Engineer: The target is the HicB-like antitoxin of toxin-antitoxin system domain-containing protein.

Target sequence: MVSYTVIIETGKHNCSAYCPDLPGVIATGRTQEETFENMKSAITFHLEGLLEDNQEIPTPVSKAKTIRISRKHLCETVPA

Starting minibinder sequence: ENFLYFEVGDLRKKSVSELRDDFEMALRAASRTGYSRDQAIVAFFNGLRRQFTEAEIEEIASEDPTLRAAYDRFLEVMRQ

Modelled complex:
Amino acid sequence: MVSYTVIIETGKHNCSAYCPDLPGVIATGRTQEETFENMKSAITFHLEGLLEDNQEIPTPVSKAKTIRISRKHLCETVPA
Amino acid sequence: ENFLYFEVGDLRKKSVSELRDDFEMALRAASRTGYSRDQAIVAFFNGLRRQFTEAEIEEIASEDPTLRAAYDRFLEVMRQ
């Protein structure tokens, strides 16, 4: 079992996905869910190609975190 | 190897406008991991070639100025 971090970006009418640890793998979709499923397929296809060519699967080293910052707190620390 | 793979699902059900939107999001995603515009153009149209004939791609390009310009660039890059 190997896990890769995927970043999804939303556009006006669609979405895209990329993976920091697999720079050559990109997917799009009409929704975030469709984009995620397309990205899963794309990553799977890429890794299968690497294994078929007797190449090592890249080690996942990227993590994503969401940090919540209060706008009120920011206003209190901004210089006048 | 150094390939850029673009996954969009079943392209034959998409309108030309939807394909243009996919193209623009693919360029954005490619830029996130360091690929040039030309590399993204090549990957996008190689992706279209898996589902469309050259004649069909010419017709798609004729319907949208963004795709027209990108396909002209694709042909120029492939000639080199």
């Amino acid at each position: 079992m190997v896990s890769y971090t995927v970043i999804i970006e939303t556009g006006k009418h669609n979405c895209s996905a990329y993976c920091p640890d697999l720079p050559g793998v990109i997917a799009t979709g009409r929704t975030q869910e469709e984009t995620f499923e397309n990205m899963k397929s794309a990553i799977t296809f890429h890794l299968e190609g690497l294994l078929e060519d007797n190449q090592e699967i890249p080690t996942p080293v990227s993590k994503a975190k969401t940090i919540r910052i209060s706008r009120k707190h920011l206003c209190e620390t901004v210089p006048a | 190897e150094n390939f850029l793979y673009f996954e969009v699902g079943d392209l034959r059900k998409k309108s030309v406008s939807e394909l243009r939107d996919d193209f623009e999001m693919a360029l954005r995603a490619a830029s996130r991991t360091g690929y040039s515009r030309d590399q993204a153009i090549v990957a996008f149209f190689n992706g279209l070639r898996r589902q469309f004939t050259e004649a069909e791609i010419e017709e798609i390009a004729s319907e949208d100025p963004t795709l027209r310009a990108a396909y002209d660039r694709f042909l120029e890059v492939m000639r080199q």

Analyst: Every structure and every shift in binding discussed here comes from prediction, not from measurement.

Engineer: The first trial is p.Val8Arg, in a binder loop. How does it fare?

Analyst: It is less likely to bind, by the model, so the starting design remains the reference. Val8 only grazes the target's Thr28 and Asn38. Arginine lies against target Glu37 and Ser41 and makes a backbone hydrogen bond to Asn38. Nearby, the binder's Leu4 gains backbone bonds to target Gly24 and Ile26 while Tyr5 loses its bond to Gly24, suggesting that accommodating the long side chain disturbs the strand pairing.

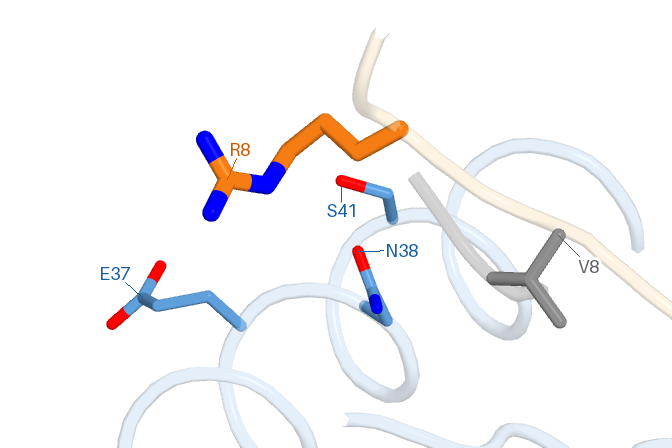
The p.Val8Arg site near target Glu37, Asn38 and Ser41, with the old binder overlaid on the new pose, the old side chain gray, the new one orange and target residues blue. The close-ups each come from a single predicted structure, whose polar contacts are dashed; a bond that most other predictions lack is treated as absent in the text.

Engineer: What about p.Met25Ser, in the binder's first helix?

Analyst: That is inferior by the score. Methionine spreads across the target's Gly11, Asn14, Cys15 and Ser16, whereas serine offers just a hydrogen bond to Asn14. Binder Leu4 also comes off target Ile26. A small polar group probably cannot replace such broad packing.

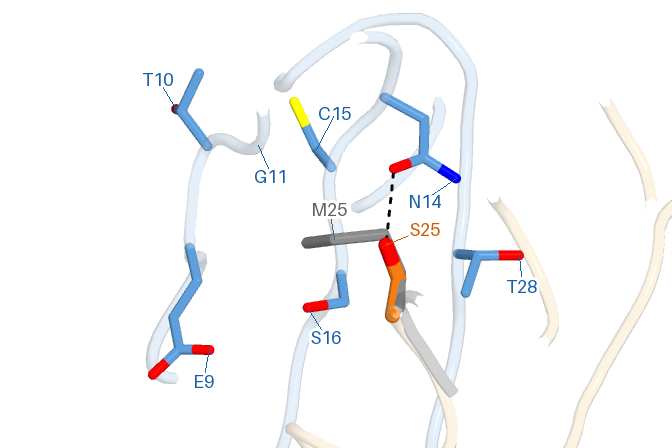
Mutation p.Met25Ser, with target Gly11, Asn14, Cys15 and Ser16.

Engineer: Further along that helix, what does p.Arg32Asn do?

Analyst: The model makes it far less likely to bind. Arg32 rests against the target's Glu9 and Tyr18 and forms a salt bridge with Glu9. Asparagine still meets Tyr18 and hydrogen-bonds to Glu9, but the lost charge and reach seem costly. The bond from binder Asp22 to target Thr28 also disappears.

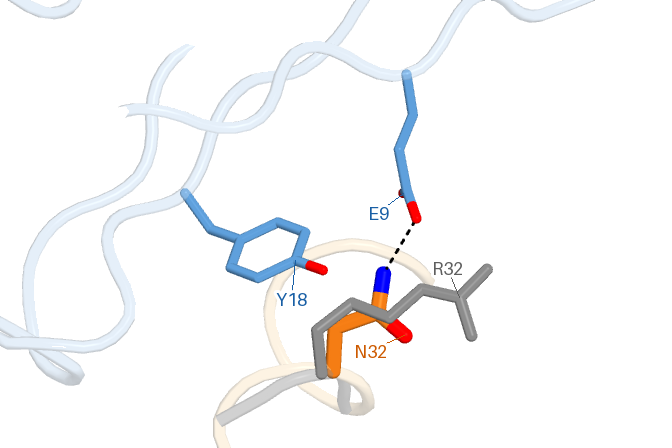
Target Glu9 and Tyr18 beside p.Arg32Asn.

Engineer: And p.Asp22Asn, on the same helix?

Analyst: It is far inferior by the score. Asp22 hydrogen-bonds to the target's Asn14 and Thr28; with asparagine, the binder has no reliable predicted placement. The amide is similar in size but removes the charge and turns an acceptor into a donor, which may spoil those bonds.

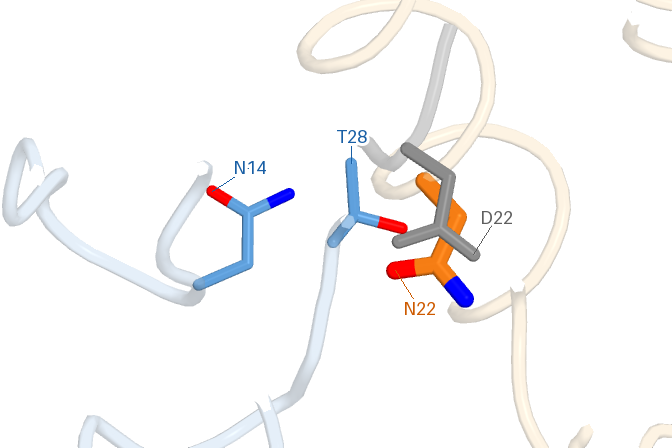
Mutation p.Asp22Asn, with target Asn14 and Thr28.

Engineer: How does the neighbouring mutation p.Asp21Lys compare with the reference?

Analyst: Binding is much less likely, by the model. Asp21 makes a hydrogen bond to target His13 and a backbone hydrogen bond to Asn14. Lysine reverses the charge and lengthens the side chain, plausibly a poor match for His13, but the predicted complex is too uncertain to show its contacts.

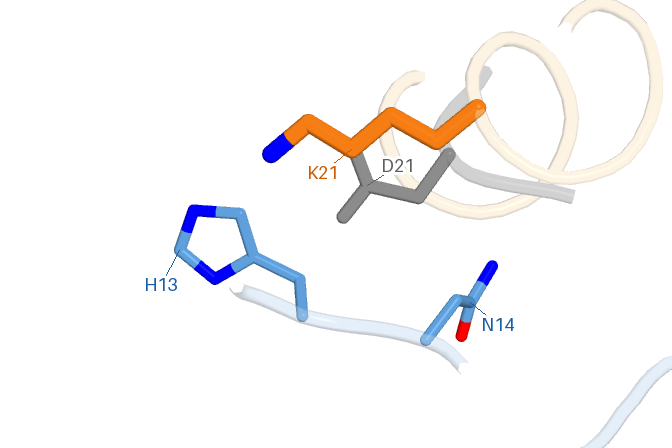
The p.Asp21Lys site, with target His13 and Asn14.

Engineer: Back at binder position 32, what happens with p.Arg32His?

Analyst: By the score, it is inferior. Histidine stays against the target's Glu9 and Tyr18, but a hydrogen bond replaces the salt bridge to Glu9. Histidine is shorter and mostly neutral, so this too points to a preference for a long, positive side chain.

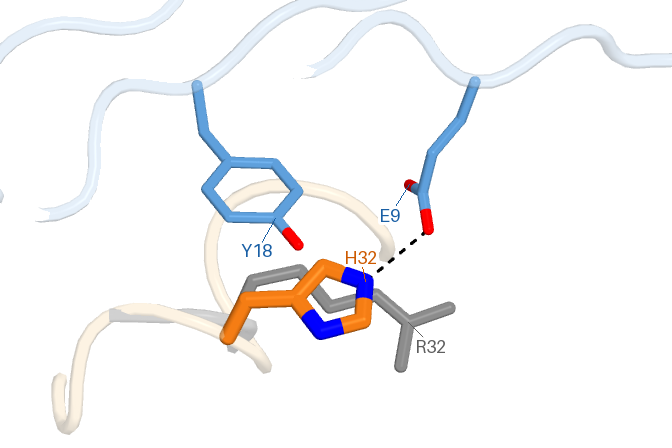
Mutation p.Arg32His, with target Glu9 and Tyr18.

Engineer: What comes of p.Tyr5Thr, in the binder's strand?

Analyst: It is less likely to bind, by the model. Threonine keeps tyrosine's backbone bonds to target Gly24 and Ile26, still touches Ala42 and Phe45, and adds a hydrogen bond to His46. The contacts alone do not explain the decline, though an aromatic ring may cover that hydrophobic patch of helix more fully.

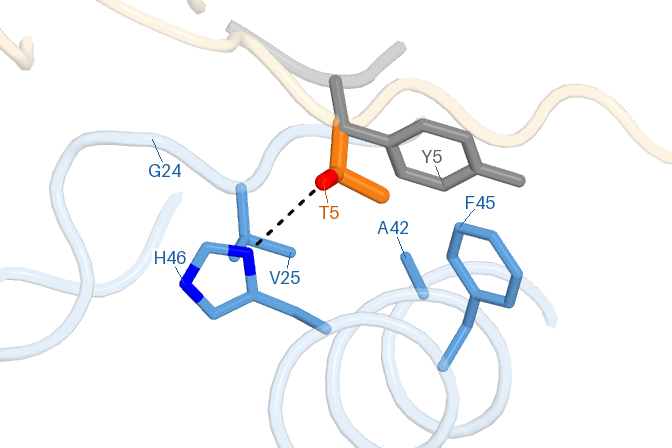
The p.Tyr5Thr site, with target Gly24, Ala42, Phe45 and His46.

Engineer: And p.Phe3Pro, in the loop before that strand?

Analyst: This variant is superior by the score and becomes the reference. Both residues merely brush target Gly24, so the contacts offer no explanation. Proline restricts the backbone and might steady the approach to the strand.

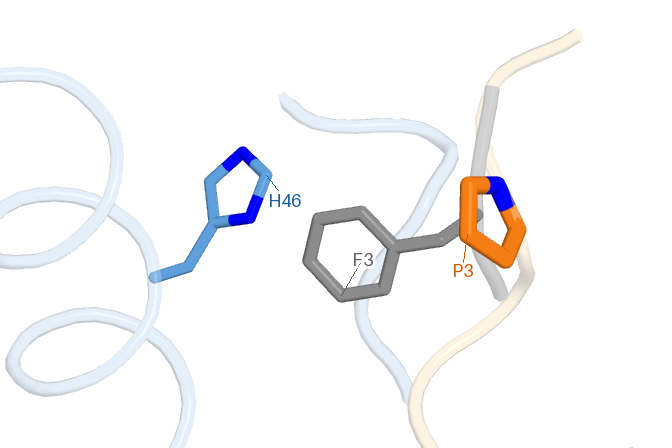
Mutation p.Phe3Pro, with target His46.

Engineer: With Pro3 carried forward, how does p.Ala26His fare in the first helix?

Analyst: The model rates it much less likely to bind. Alanine scarcely reaches the target's Ile26 and Thr28. Histidine presses against Ile26, but the binder's Leu4 and Phe6 lose their packing there and Tyr5 loses its backbone bond to it. The larger ring appears to crowd the binder's strand away.

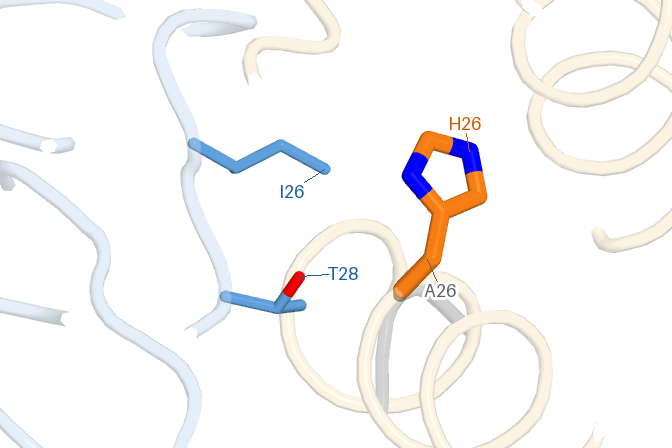
Target Ile26 and Thr28 beside p.Ala26His.

Engineer: What does p.Asp22Asn do in the Pro3 background?

Analyst: Once more it is far inferior by the score. Aspartate bonds to target Asn14 and Thr28, while the asparagine variant cannot be positioned with confidence. That strengthens the inference that the carboxylate itself matters.

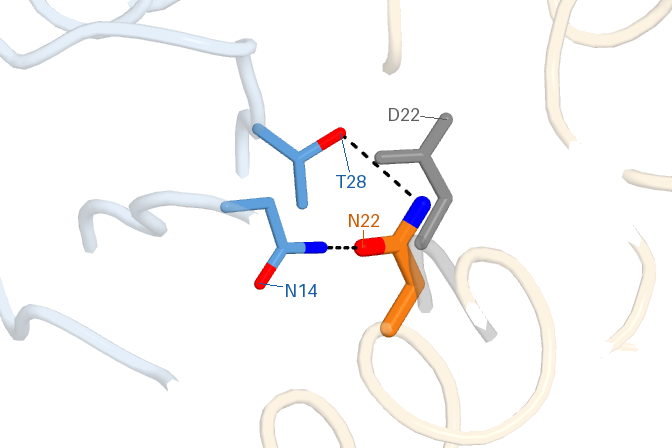
The p.Asp22Asn site, with target Asn14 and Thr28.

Engineer: How about p.Tyr35Gly, in the loop after the binder's first helix?

Analyst: It is far less likely to bind, by the model. Tyrosine covers the target's loop at Pro23 and Gly24, and glycine keeps no lasting contact. Binder Leu4 and Phe6 also leave target Ile26, and Tyr5 leaves Ala42. The ring may therefore support the binder's strand as well as its own patch.

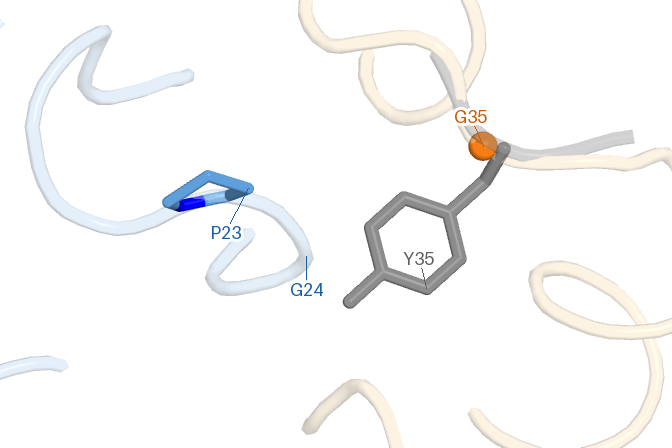
Mutation p.Tyr35Gly, with target Pro23 and Gly24.

Engineer: Within the first helix, what is the result of p.Ala29Tyr?

Analyst: The score marks it as greatly inferior. Alanine's methyl group sits against target Ile26, and with tyrosine no dependable arrangement emerges. There is probably too little room for a ring where the helix lies so close to the target.

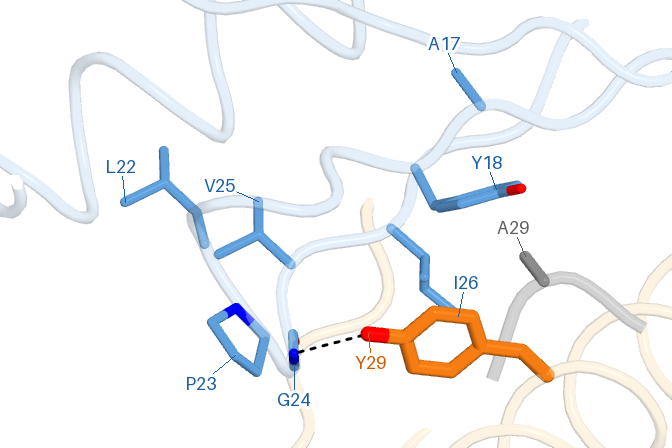
The p.Ala29Tyr site, with target residues including Tyr18, Pro23 and Ile26.

Engineer: And p.Arg32His, now alongside Pro3?

Analyst: It is again less likely to bind, by the model. Histidine keeps the packing with target Glu9 and Tyr18 but trades the salt bridge for a hydrogen bond, and this time binder Thr33 also loses touch with Tyr18. Charge pairing still looks like arginine's advantage.

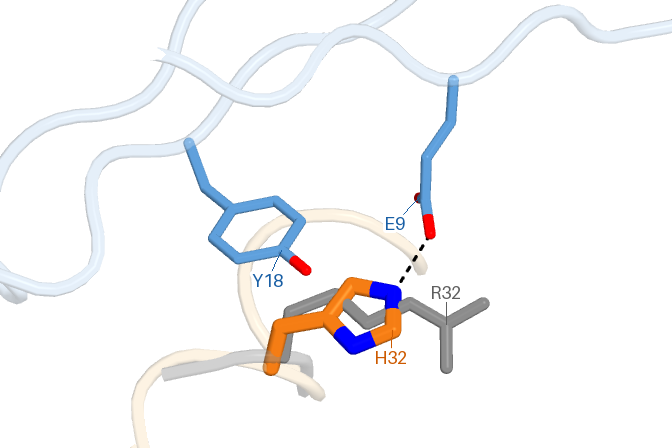
Target Glu9 and Tyr18 beside p.Arg32His.

Engineer: What does the trial of p.Phe6Ser, in the binder's strand, show?

Analyst: The variant is far inferior by the score. Phe6 lies over the target's Ile26, Ala27 and Thr28, and serine leaves the binder's position unresolved. Backbone pairing alone seems insufficient without a large hydrophobic side chain covering this target strand.

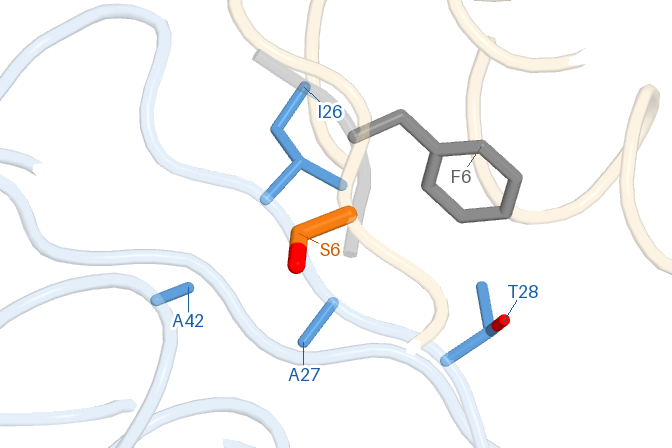
Mutation p.Phe6Ser, with target Ile26, Ala27, Thr28 and Ala42.

Engineer: How does p.Thr33Val, late in the first helix, compare?

Analyst: It is more likely to bind, by the model, so Val33 joins Pro3 in the reference. Threonine contacts target Tyr18 and Pro23 and hydrogen-bonds to the Pro23 backbone. Valine gives up that bond but keeps both packing partners. A methyl in place of the hydroxyl may better suit those largely nonpolar rings.

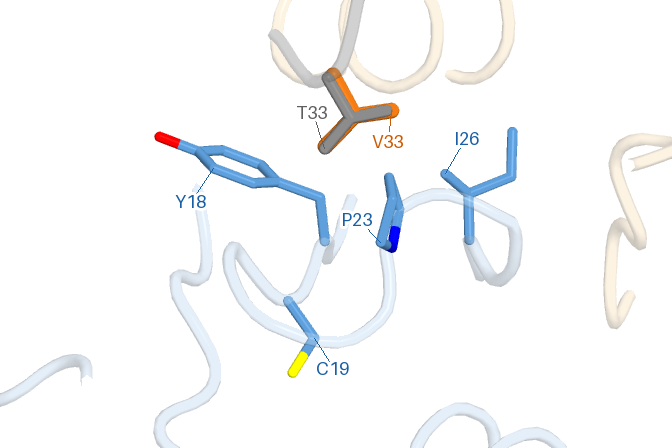
The p.Thr33Val site, with target Tyr18, Cys19, Pro23 and Ile26.

Engineer: Returning to the loop after the binder's strand, what about p.Val8Gly?

Analyst: By the score it is superior, and Gly8 is carried into the reference. Valine grazes target Asn38, glycine only skims Thr28 and Asn38, and binder Phe6 loses contact with target Ala27, none of which accounts for the gain. Given arginine's result here, the loop may favor a small, flexible residue.

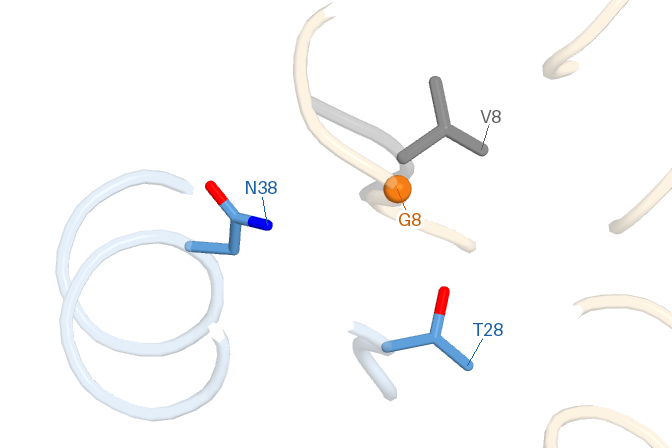
Mutation p.Val8Gly, with target Thr28 and Asn38.

Engineer: And p.Lys14Arg, in the loop leading to the binder's first helix?

Analyst: It is about level by the score, so the reference keeps lysine. Lys14 lightly touches the target's Thr28, Gly29 and Glu34. Arginine forms a salt bridge with Glu34 but also lies against the target's positively charged Arg30. Binder Gly8 gains a backbone bond to target Asn38, while Asp22 loses its bond to Asn14. These gains and losses may cancel.

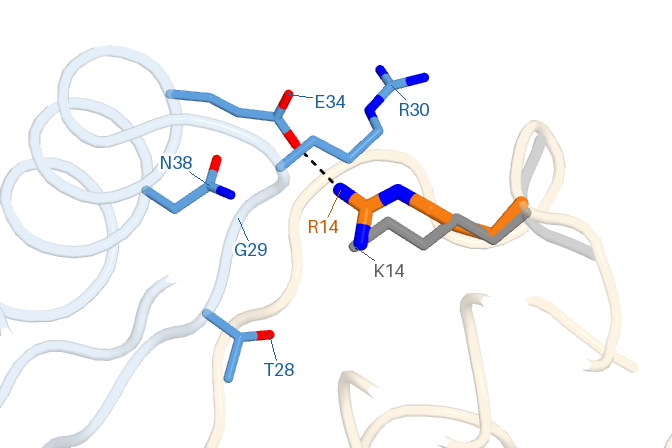
The p.Lys14Arg site, with target Thr28, Gly29, Arg30, Glu34 and Asn38.

Engineer: Which design ranks highest overall?

Analyst: The one combining p.Phe3Pro, p.Val8Gly and p.Thr33Val. By the model, it is far more likely to bind than the starting design, and its interface is predicted with confidence.

Its sequence: ENPLYFEGGDLRKKSVSELRDDFEMALRAASRVGYSRDQAIVAFFNGLRRQFTEAEIEEIASEDPTLRAAYDRFLEVMRQ

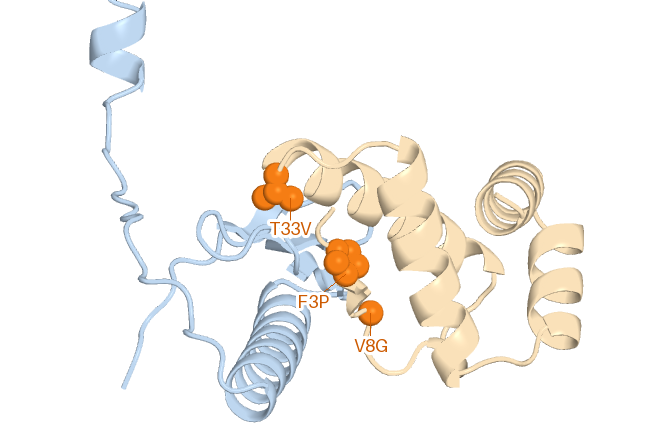
The whole final complex, with the target pale blue, the binder pale orange and the side chains that differ from the start as orange spheres.

Engineer: So what does this target want from a binder?

Analyst: The predictions favor a strand that pairs with the target's backbone at Gly24, Ile26 and Thr28, through binder Tyr5 and Glu7. Aromatic side chains are preferred around it: Tyr5 against target Ala42 and Phe45, Phe6 over Ile26 and Thr28, and Tyr35 on Pro23 and Gly24. Proline at binder position 3 and glycine at 8 are favored on either side of the strand, perhaps for their effects on the backbone.

Along the binder's helix, the predictions favor aspartates at 21 and 22 for target His13, Asn14 and Thr28, a long packing side chain like methionine at 25, and arginine at 32 to pair with target Glu9. Binder positions 26 and 29 do better staying small, and 33 does better with nonpolar valine.

They argue against removing those charges, trimming the large packing residues, or adding bulk at binder positions 8, 26 and 29. An extra hydrogen bond does not by itself improve predicted binding, particularly when it comes at the expense of packing or strand pairing.